Substitutions at the interface of a minibinder against an mRNA interferase

The target is an mRNA interferase from Paenibacillaceae, an enzyme of a family that cuts messenger RNA; the chain shown may be one domain of it. Every structure and every outcome below comes from computation, and nothing has been measured at the bench.

Target sequence: MAQIIDWLQTERTIQRGELYLCDLPAERGSVQSKYRPVIILQNNTGNRHSPTTLIAPLTRQNKPLPTHVHLREGIAGLLYDSHVLCEQIRTIDKSCLAKYIGKIDFDTEEFRNIEKSILISLGFK

The binder is a 79-residue helical minibinder.

Starting sequence: QNRRPLSDDEREEYDDIVQAFAAAERRGELSPAEQVALGAAIAIRDGEFEDLSQAFFRFMARDSDRNERRLLAAYLRNQ

Computed backbone of the complex, before any changes:
Amino acid sequence: MAQIIDWLQTERTIQRGELYLCDLPAERGSVQSKYRPVIILQNNTGNRHSPTTLIAPLTRQNKPLPTHVHLREGIAGLLYDSHVLCEQIRTIDKSCLAKYIGKIDFDTEEFRNIEKSILISLGFK
Amino acid sequence: QNRRPLSDDEREEYDDIVQAFAAAERRGELSPAEQVALGAAIAIRDGEFEDLSQAFFRFMARDSDRNERRLLAAYLRNQ
Repeated sequence: MAQIIDWLQTERTIQRGELYLCDLPAERGSVQSKYRPVIILQNNTGNRHSPTTLIAPLTRQNKPLPTHVHLREGIAGLLYDSHVLCEQIRTIDKSCLAKYIGKIDFDTEEFRNIEKSILISLGFK
Repeated sequence: QNRRPLSDDEREEYDDIVQAFAAAERRGELSPAEQVALGAAIAIRDGEFEDLSQAFFRFMARDSDRNERRLLAAYLRNQ
């Protein structure tokens, strides 16, 4: 039973703006889950009280869309240029979160761009 | 038979795992077992393929069993 996810599960109280390695559940047509970096988007009241949280995944592949936000290598512990896929926001069980990577502060341009891209994804003006 | 290249998807996943552990290492937050696992991940990523790489990949991706983890740990202690 003792799996690597049990070793990687964070003991931290998760907070909005943090990046984690995450065991994302398999999508339809996929036979295996995949570890990917994610950013925590849920408000901290929800993060304290819910068994679930809201995330968006990161990818190193650059496919320019208004809902993708570039994070330069070096930001928040990232070793590679990465892109937040804000249109892929989803709910996960907190048990899917593994190693903490780092945090993007709320008062940065990067986080503001993520918020804007989420609004675009949800059809807000 | 001893060598099999990682696919692009496998390599990307190893890179993301290594990234997370390296960030924790810089903060002094890795356990000794995790430090060993990080060293193995780097070695496997930087090679082409070893039979051990498949066991380690499954271990990191929650697809390993207890015997595979024990074998990997024993291998790493003998490096």

In the starting model, helix 1 of the binder lies across the target's strands. Its acidic residues face basic ones: binder D9 pairs with target K34, and binder D15 with target R60. Binder I17 and A20 cover target L21, while the side chain of Q19 hydrogen-bonds to the backbone of target L79. Near the end of the helix, the side chain of R27 hydrogen-bonds to the backbone of target Y100 and I101. On helix 2, E34 forms a salt bridge with target K99. Each design below changes two binder residues of the reference, the best design so far.

1. The first design carries R27L, at the end of helix 1, and E29F, in the loop that follows. It comes out behind in the prediction, and the reference stays. R27 holds the backbone of target Y100 and I101 through side-chain hydrogen bonds and rests on Y100; E29 has only slight contact with target R12 and K99. The variant has no reliable modelled pose, so its new contacts are unknown. A likely factor is that leucine cannot form arginine's hydrogen bonds, though E29F changes at the same time.

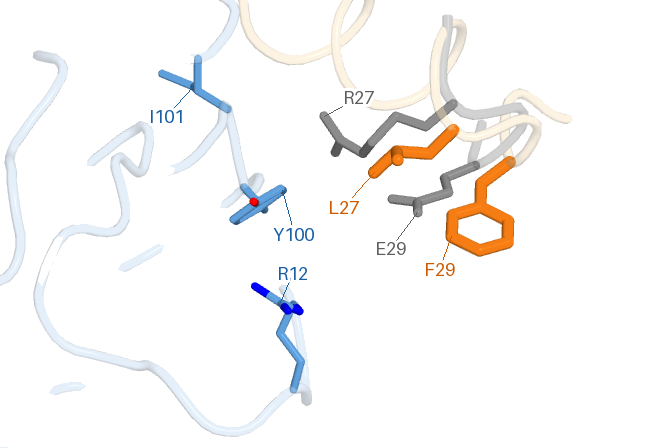
R27L and E29F in design 1, with old side chains gray, new ones orange and target residues R12, Y100 and I101 blue. Each close-up shows one of several predicted models, with close polar atoms joined by dashes; the text counts only contacts that most of the models share.

2. This design combines E13A, in the middle of helix 1, with L30W, in the loop before helix 2. It is predicted to bind more weakly than the reference, which is kept. The E13 side chain hydrogen-bonds to the backbone of target Y35 and lies along K34 and Y35, whereas L30 only grazes target K99. Again the model offers no trustworthy pose. Alanine is too short and nonpolar to replace glutamate's hydrogen bond, which may explain part of the loss; the share due to L30W is unknown.

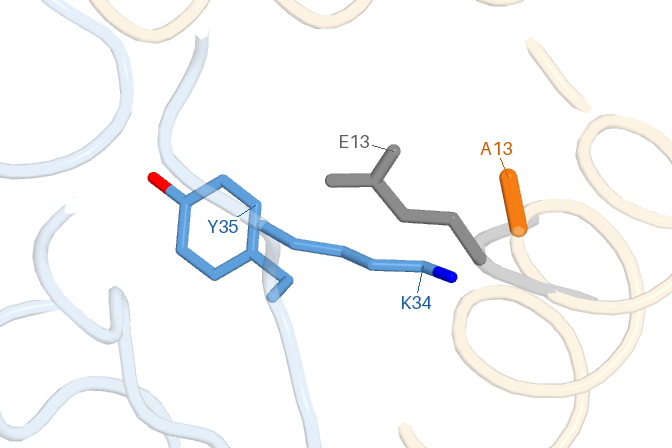
E13A in design 2, laid onto the earlier design's pose, with target residues K34 and Y35.

3. Here E29A, in the loop after helix 1, is paired with R69W, on helix 4. Predicted affinity is essentially unchanged, so the reference stays. A29 keeps a faint contact with target K99. R69 has no steady partner on the target, while W69 reaches I4. The pose shifts: binder E34 now touches target W7, and M60 touches L8 and Y35, but A20 loses K99. The large aromatic ring probably finds a greasy neighbor in I4, yet that contact brings no predicted gain overall.

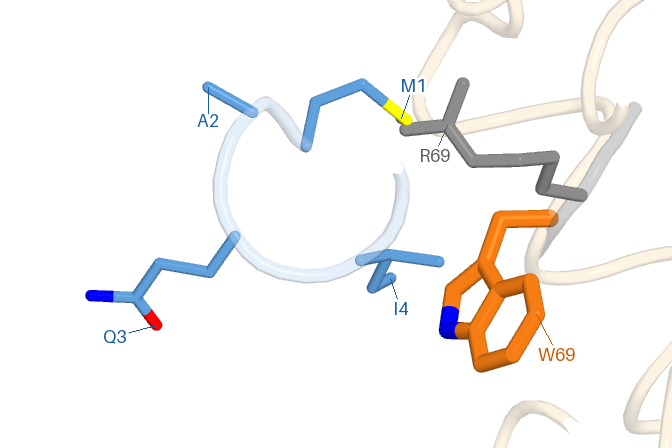
R69W in design 3, with target residues M1, A2, Q3 and I4.

4. The substitutions are D15I and Q19M, one turn apart on helix 1. The design underperforms the reference in silico, and neither change is kept. D15 forms a salt bridge with target R60 and touches Y80; Q19 lies over target L78, L79 and Y80, with its side chain hydrogen-bonded to the backbone of L79. No dependable pose is available for the variant. Both new side chains are nonpolar, so a plausible reason is that the salt bridge and the hydrogen bond are lost together.

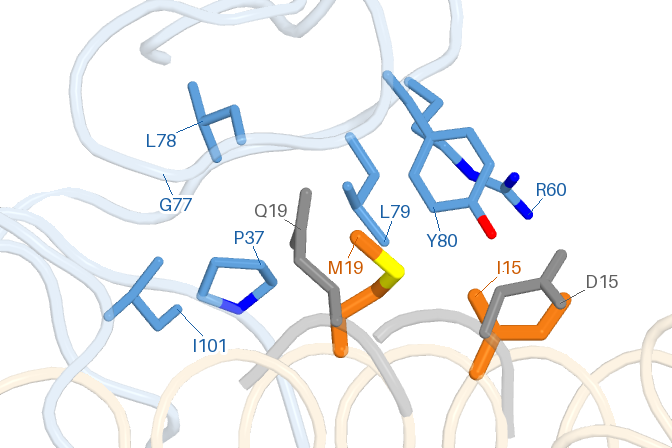
Q19M and D15I in design 4, laid onto the earlier design's pose, with target residues P37, R60, G77, L78, L79, Y80 and I101.

5. This design has A33G, near the start of helix 2, and R69E, on helix 4. It comes out far ahead in the prediction and becomes the new reference, so G33 and E69 are carried forward. A33 has slight contact with target W7, and G33 has no steady contact; position 69 touches nothing on the target before or after. The pose shifts, and binder M60 now meets target Y35. These contacts do not account for so large a gain, and nothing here separates the two substitutions.

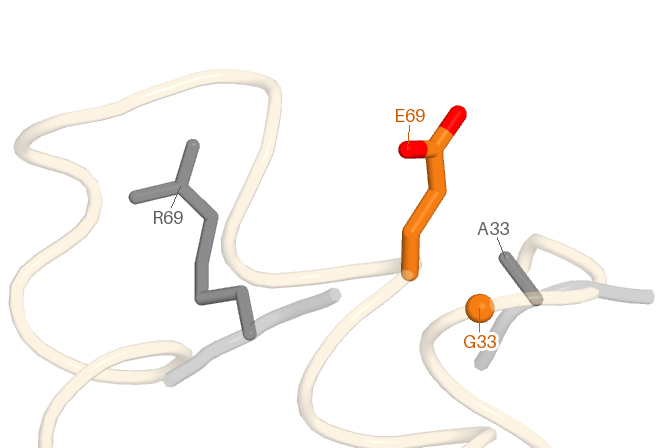
R69E and A33G in design 5, with the old binder laid onto the new pose and no target residue close enough to be drawn.

6. Now D9E, early in helix 1, is tried with A61L, on helix 3. The pair is predicted to weaken binding, and the reference stands. Yet the contacts look richer: E9 gains a salt bridge with target K34, where D9 had only a light touch, and L61 covers target W7 and Y35, where A61 had no partner. Elsewhere the pose shifts, giving binder R62 a salt bridge with target D23 but costing F57 and M60 their contact with Y35. The contact list does not explain the result, a reminder that more contacts need not mean a better prediction.

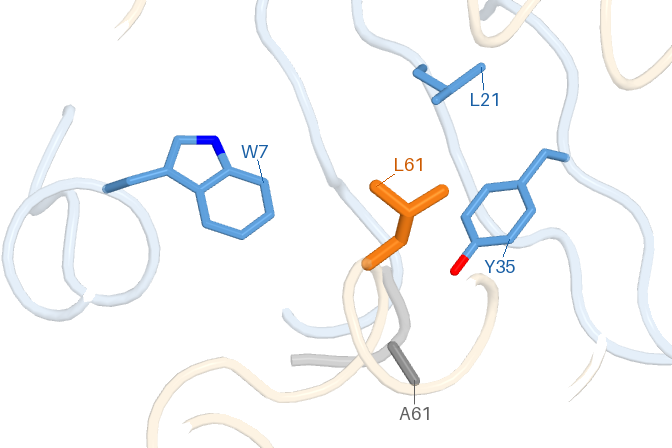
A61L in design 6, with the old binder laid onto the new pose and target residues W7, L21 and Y35.

7. Two helix 1 residues change, E12T and A20V. Predicted affinity is far lower, and the reference is unchanged. E12 lies at the edge of the interface, lightly touching target R36, T59, R60 and Q61; A20 sits directly against target L21 and I101. The variant's pose cannot be trusted. Valine is bulkier than alanine, so crowding at position 20 is one possible cause, with the loss of E12's negative charge near two arginines as another.

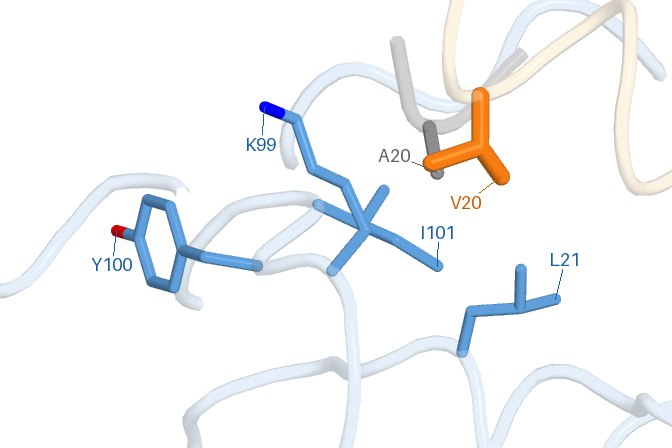
A20V in design 7, with target residues L21, K99, Y100 and I101.

8. The next pair is D16N and R27A, both on helix 1. The design falls far behind the reference in silico and is dropped. D16 forms a salt bridge with target R36 and touches P37; N16 keeps P37, and its side chain hydrogen-bonds to the backbone of Y35 instead. R27 loses everything: A27 has no steady contact where arginine held the backbone of target Y100 and I101. The missing arginine hydrogen bonds probably contribute, but the lost charge at position 16 could too.

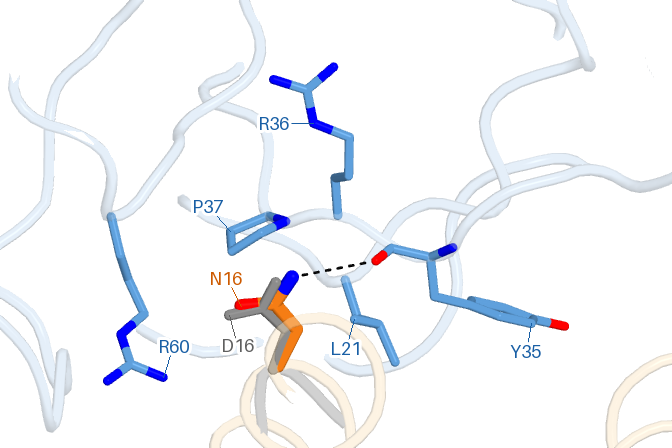
D16N in design 8, with target residues L21, Y35, R36, P37 and R60.

9. E12Q, on helix 1, comes together with A61Y, on helix 3. The prediction puts this design far behind, and the reference remains. Q12 retains only a slight contact with target R60. At position 61, where alanine has no partner, tyrosine makes light contact with target D23, S33 and Y35. Glutamine is close in size to glutamate but uncharged, so weaker attraction to the target's arginines may play a part; it hardly seems enough to explain the size of the drop.

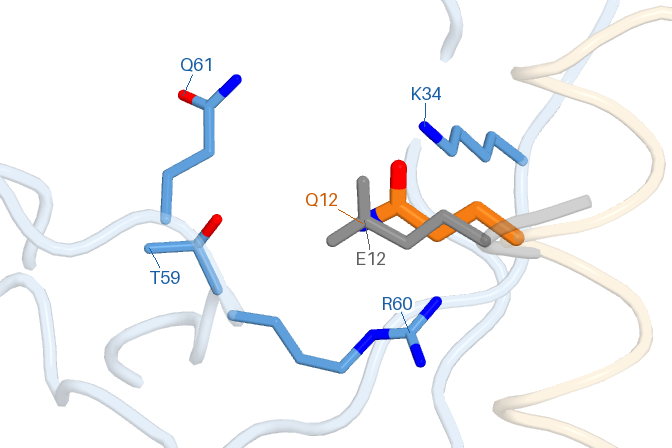
E12Q in design 9, with target residues K34, T59, R60 and Q61.

10. D16F and A20L both fall on helix 1. This design is predicted to bind much more weakly, and the reference is kept. In the reference, D16 pairs with target R36 beside P37, and A20 fits against target L21 and I101. With both changed, no reliable pose emerges. Each new side chain is larger than the old one, so crowding is a reasonable inference, and phenylalanine also gives up the negative charge facing R36.

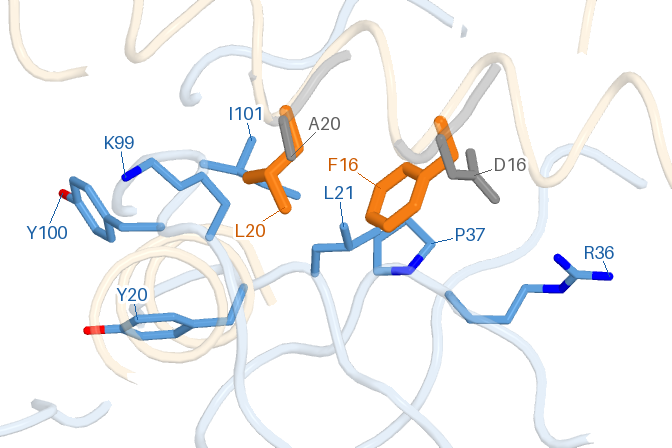
A20L and D16F in design 10, laid onto the earlier design's pose, with target residues Y20, L21, R36, P37, K99, Y100 and I101.

11. Two acidic residues of helix 1 change, E13D and D16S. The design comes out behind, so the reference holds. D13 keeps the side-chain hydrogen bond to the backbone of target Y35 and gains a salt bridge with R36, but no longer lies along K34 and Y35. S16 stays near R36 and P37 and hydrogen-bonds to the backbone of Y35, without D16's salt bridge. Binder D9 and E12 also move onto R36, while M60 leaves Y35. Aspartate's shorter side chain may cover the strand less well, though D16S could equally matter.

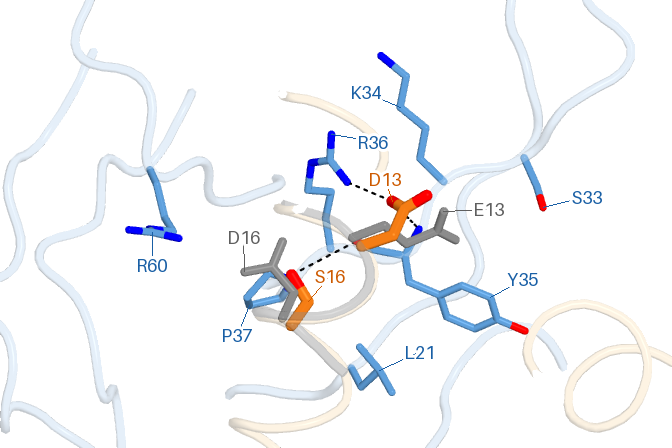
D16S and E13D in design 11, with target residues L21, S33, K34, Y35, R36, P37 and R60.

12. A23P, in the last third of helix 1, is combined with L30V, in the following loop. Predicted affinity drops by a wide margin, and the reference does not change. A23 rests on target I101, and L30 has marginal contact with target K99. The variant yields no pose worth interpreting. Proline disrupts the regular hydrogen bonding of a helix, so damage to helix 1 itself is the likeliest reason, with L30V a smaller suspect.

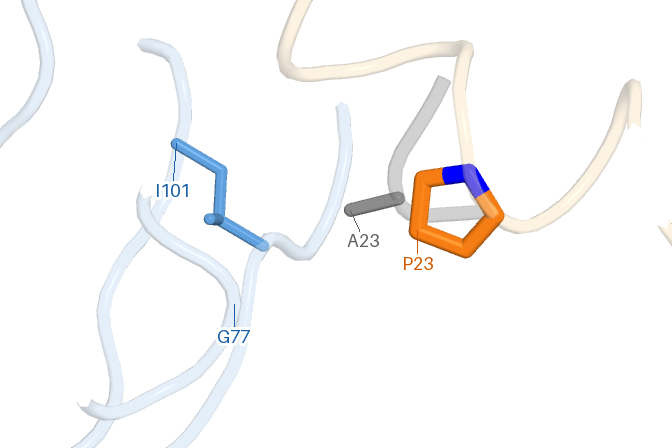
A23P in design 12, with target residues G77 and I101.

13. This design carries A61R, on helix 3, and N67E, on helix 4. It outperforms the reference in silico and replaces it, so R61 and E67 are carried forward. A61 has no steady partner; R61 forms a salt bridge with target D23, hydrogen-bonds through its side chain to both the side chain and the backbone of S33, and lies against Y35. Position 67 touches nothing before or after. The backbone of binder E29 also gains a hydrogen bond to target K99. Arginine's positive charge suits D23, which neither leucine nor tyrosine could match, but N67E is not tested apart from it.

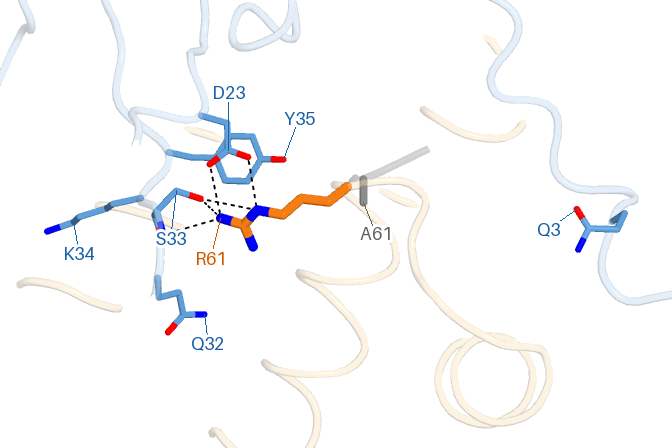
A61R in design 13, with target residues Q3, D23, Q32, S33, K34 and Y35.

14. The substitutions are Y14F, on helix 1, and D46N, on helix 2. Binding is predicted to be weaker, and the reference stays. Neither position has a steady contact with the target in either version. Changes appear elsewhere: E29 loses its backbone hydrogen bond to target K99, E34 moves off K99 and F57 off Y35, while binder R45, F59 and M60 pick up target Y80, I4 and W7. Since the changed residues lie away from the interface, the contacts give no direct reason.

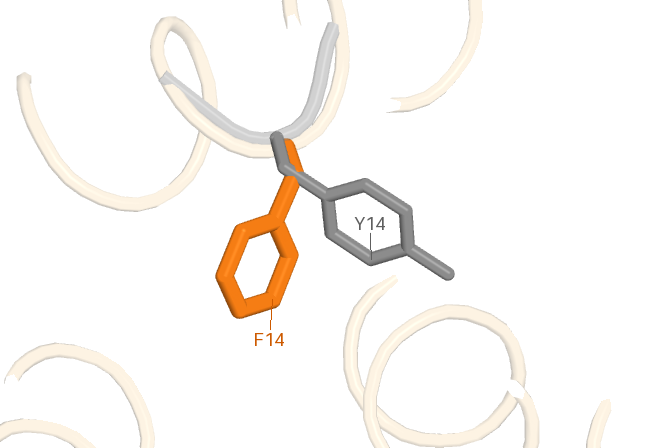
Y14F in design 14, with no target residue close enough to be drawn.

15. E34G, on helix 2, is paired with E69L, on helix 4. The result trails the reference in the prediction, and both changes are discarded. E34 touches target W7 and K99 and forms a salt bridge with K99; G34 has no steady contact. Position 69 remains clear of the target. The backbone bond from E29 to K99 also disappears, while M60 gains W7. Glycine has no side chain to answer the lysine's charge, a likely part of the loss, although E69L may add to it.

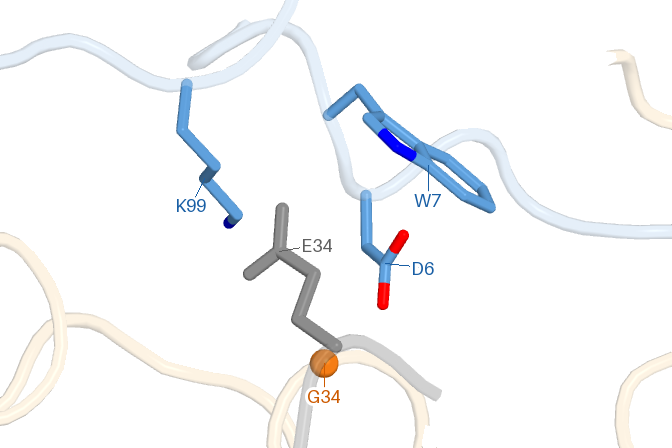
E34G in design 15, with target residues D6, W7 and K99.

16. D15R and R27E reverse two charges on helix 1. The design is predicted to bind far more weakly, and the reference is retained. D15 pairs with target R60 and touches Y80, while R27 holds the backbone of target Y100 and I101. No dependable pose is found. An arginine at position 15 would face R60 with like charge, so repulsion is a plausible cause; the change at R27 may be as costly.

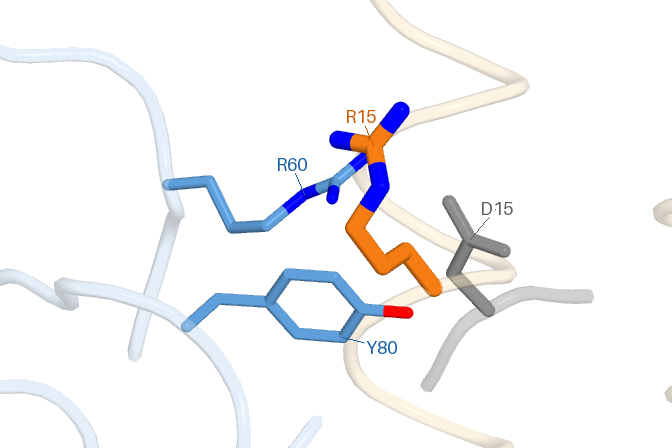
D15R in design 16, laid onto the earlier design's pose, with target residues R60 and Y80.

17. D15A and I17V are both on helix 1. In silico, this design underperforms by a wide margin, leaving the reference in place. A15 still touches target Y80 but has no salt bridge with R60; V17 still covers target L21 and Y35. Binder D16 takes over a salt bridge with R60, and E12 bonds to it through its backbone, yet E34 loses contact with K99 and E29 its backbone bond there. Losing the charge at position 15 may hurt, but with D16 compensating, the contacts explain the drop only in part.

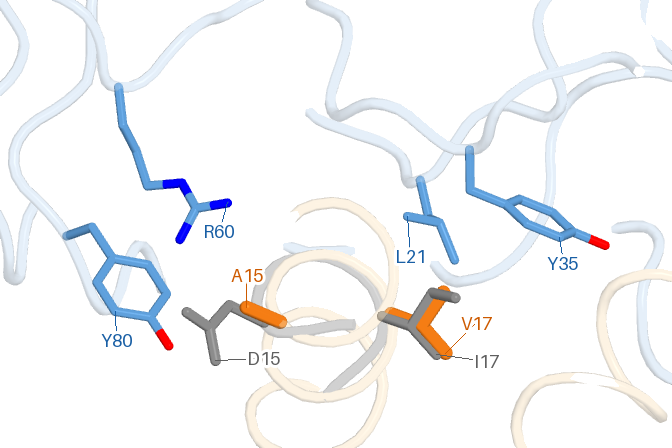
I17V and D15A in design 17, with target residues L21, Y35, R60 and Y80.

The best design overall is therefore design 13, which differs from the start by A33G, R69E, A61R and N67E. It comes out far ahead of the starting design in the prediction.

Final sequence: QNRRPLSDDEREEYDDIVQAFAAAERRGELSPGEQVALGAAIAIRDGEFEDLSQAFFRFMRRDSDREEERLLAAYLRNQ

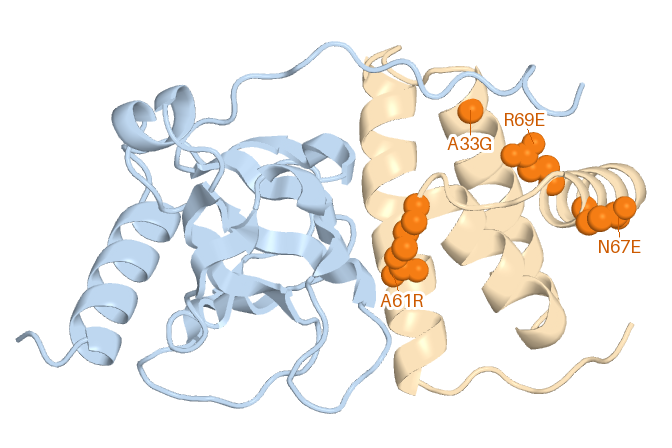
The whole final complex, with the target pale blue, the binder pale orange and the side chains that differ from the start shown as orange spheres.

What this target wants from a binder, as far as the predictions go, is a helix whose charges answer its own. The target's K34, R36, R60 and K99 favor acidic partners, and the predictions favor keeping binder E12, E13, D15, D16 and E34; every design that changes one of them, even to a similar residue, falls behind. At position 27 they favor arginine, whose side chain reaches the backbone of Y100 and I101: leucine, alanine and glutamate all appear in losing designs. Q19 plays a similar part at L79, though it is tested only alongside D15.

Small and greasy residues fill the space between. A20 fits against L21 and I101, and both larger replacements sit in designs that fall far behind. A23 is best left as a helix-friendly residue, not proline. I17 covers L21 and Y35, and its one replacement, valine, cannot be judged apart from D15A.

At position 61, a long, positively charged side chain that reaches D23 and S33 is favored over leucine or tyrosine. The gain from A33G with R69E is large but unexplained, so it is best treated as a pair. Because every design changes two residues at once, these lessons are leads for single-substitution tests, and only experiment can show whether any of these designs binds.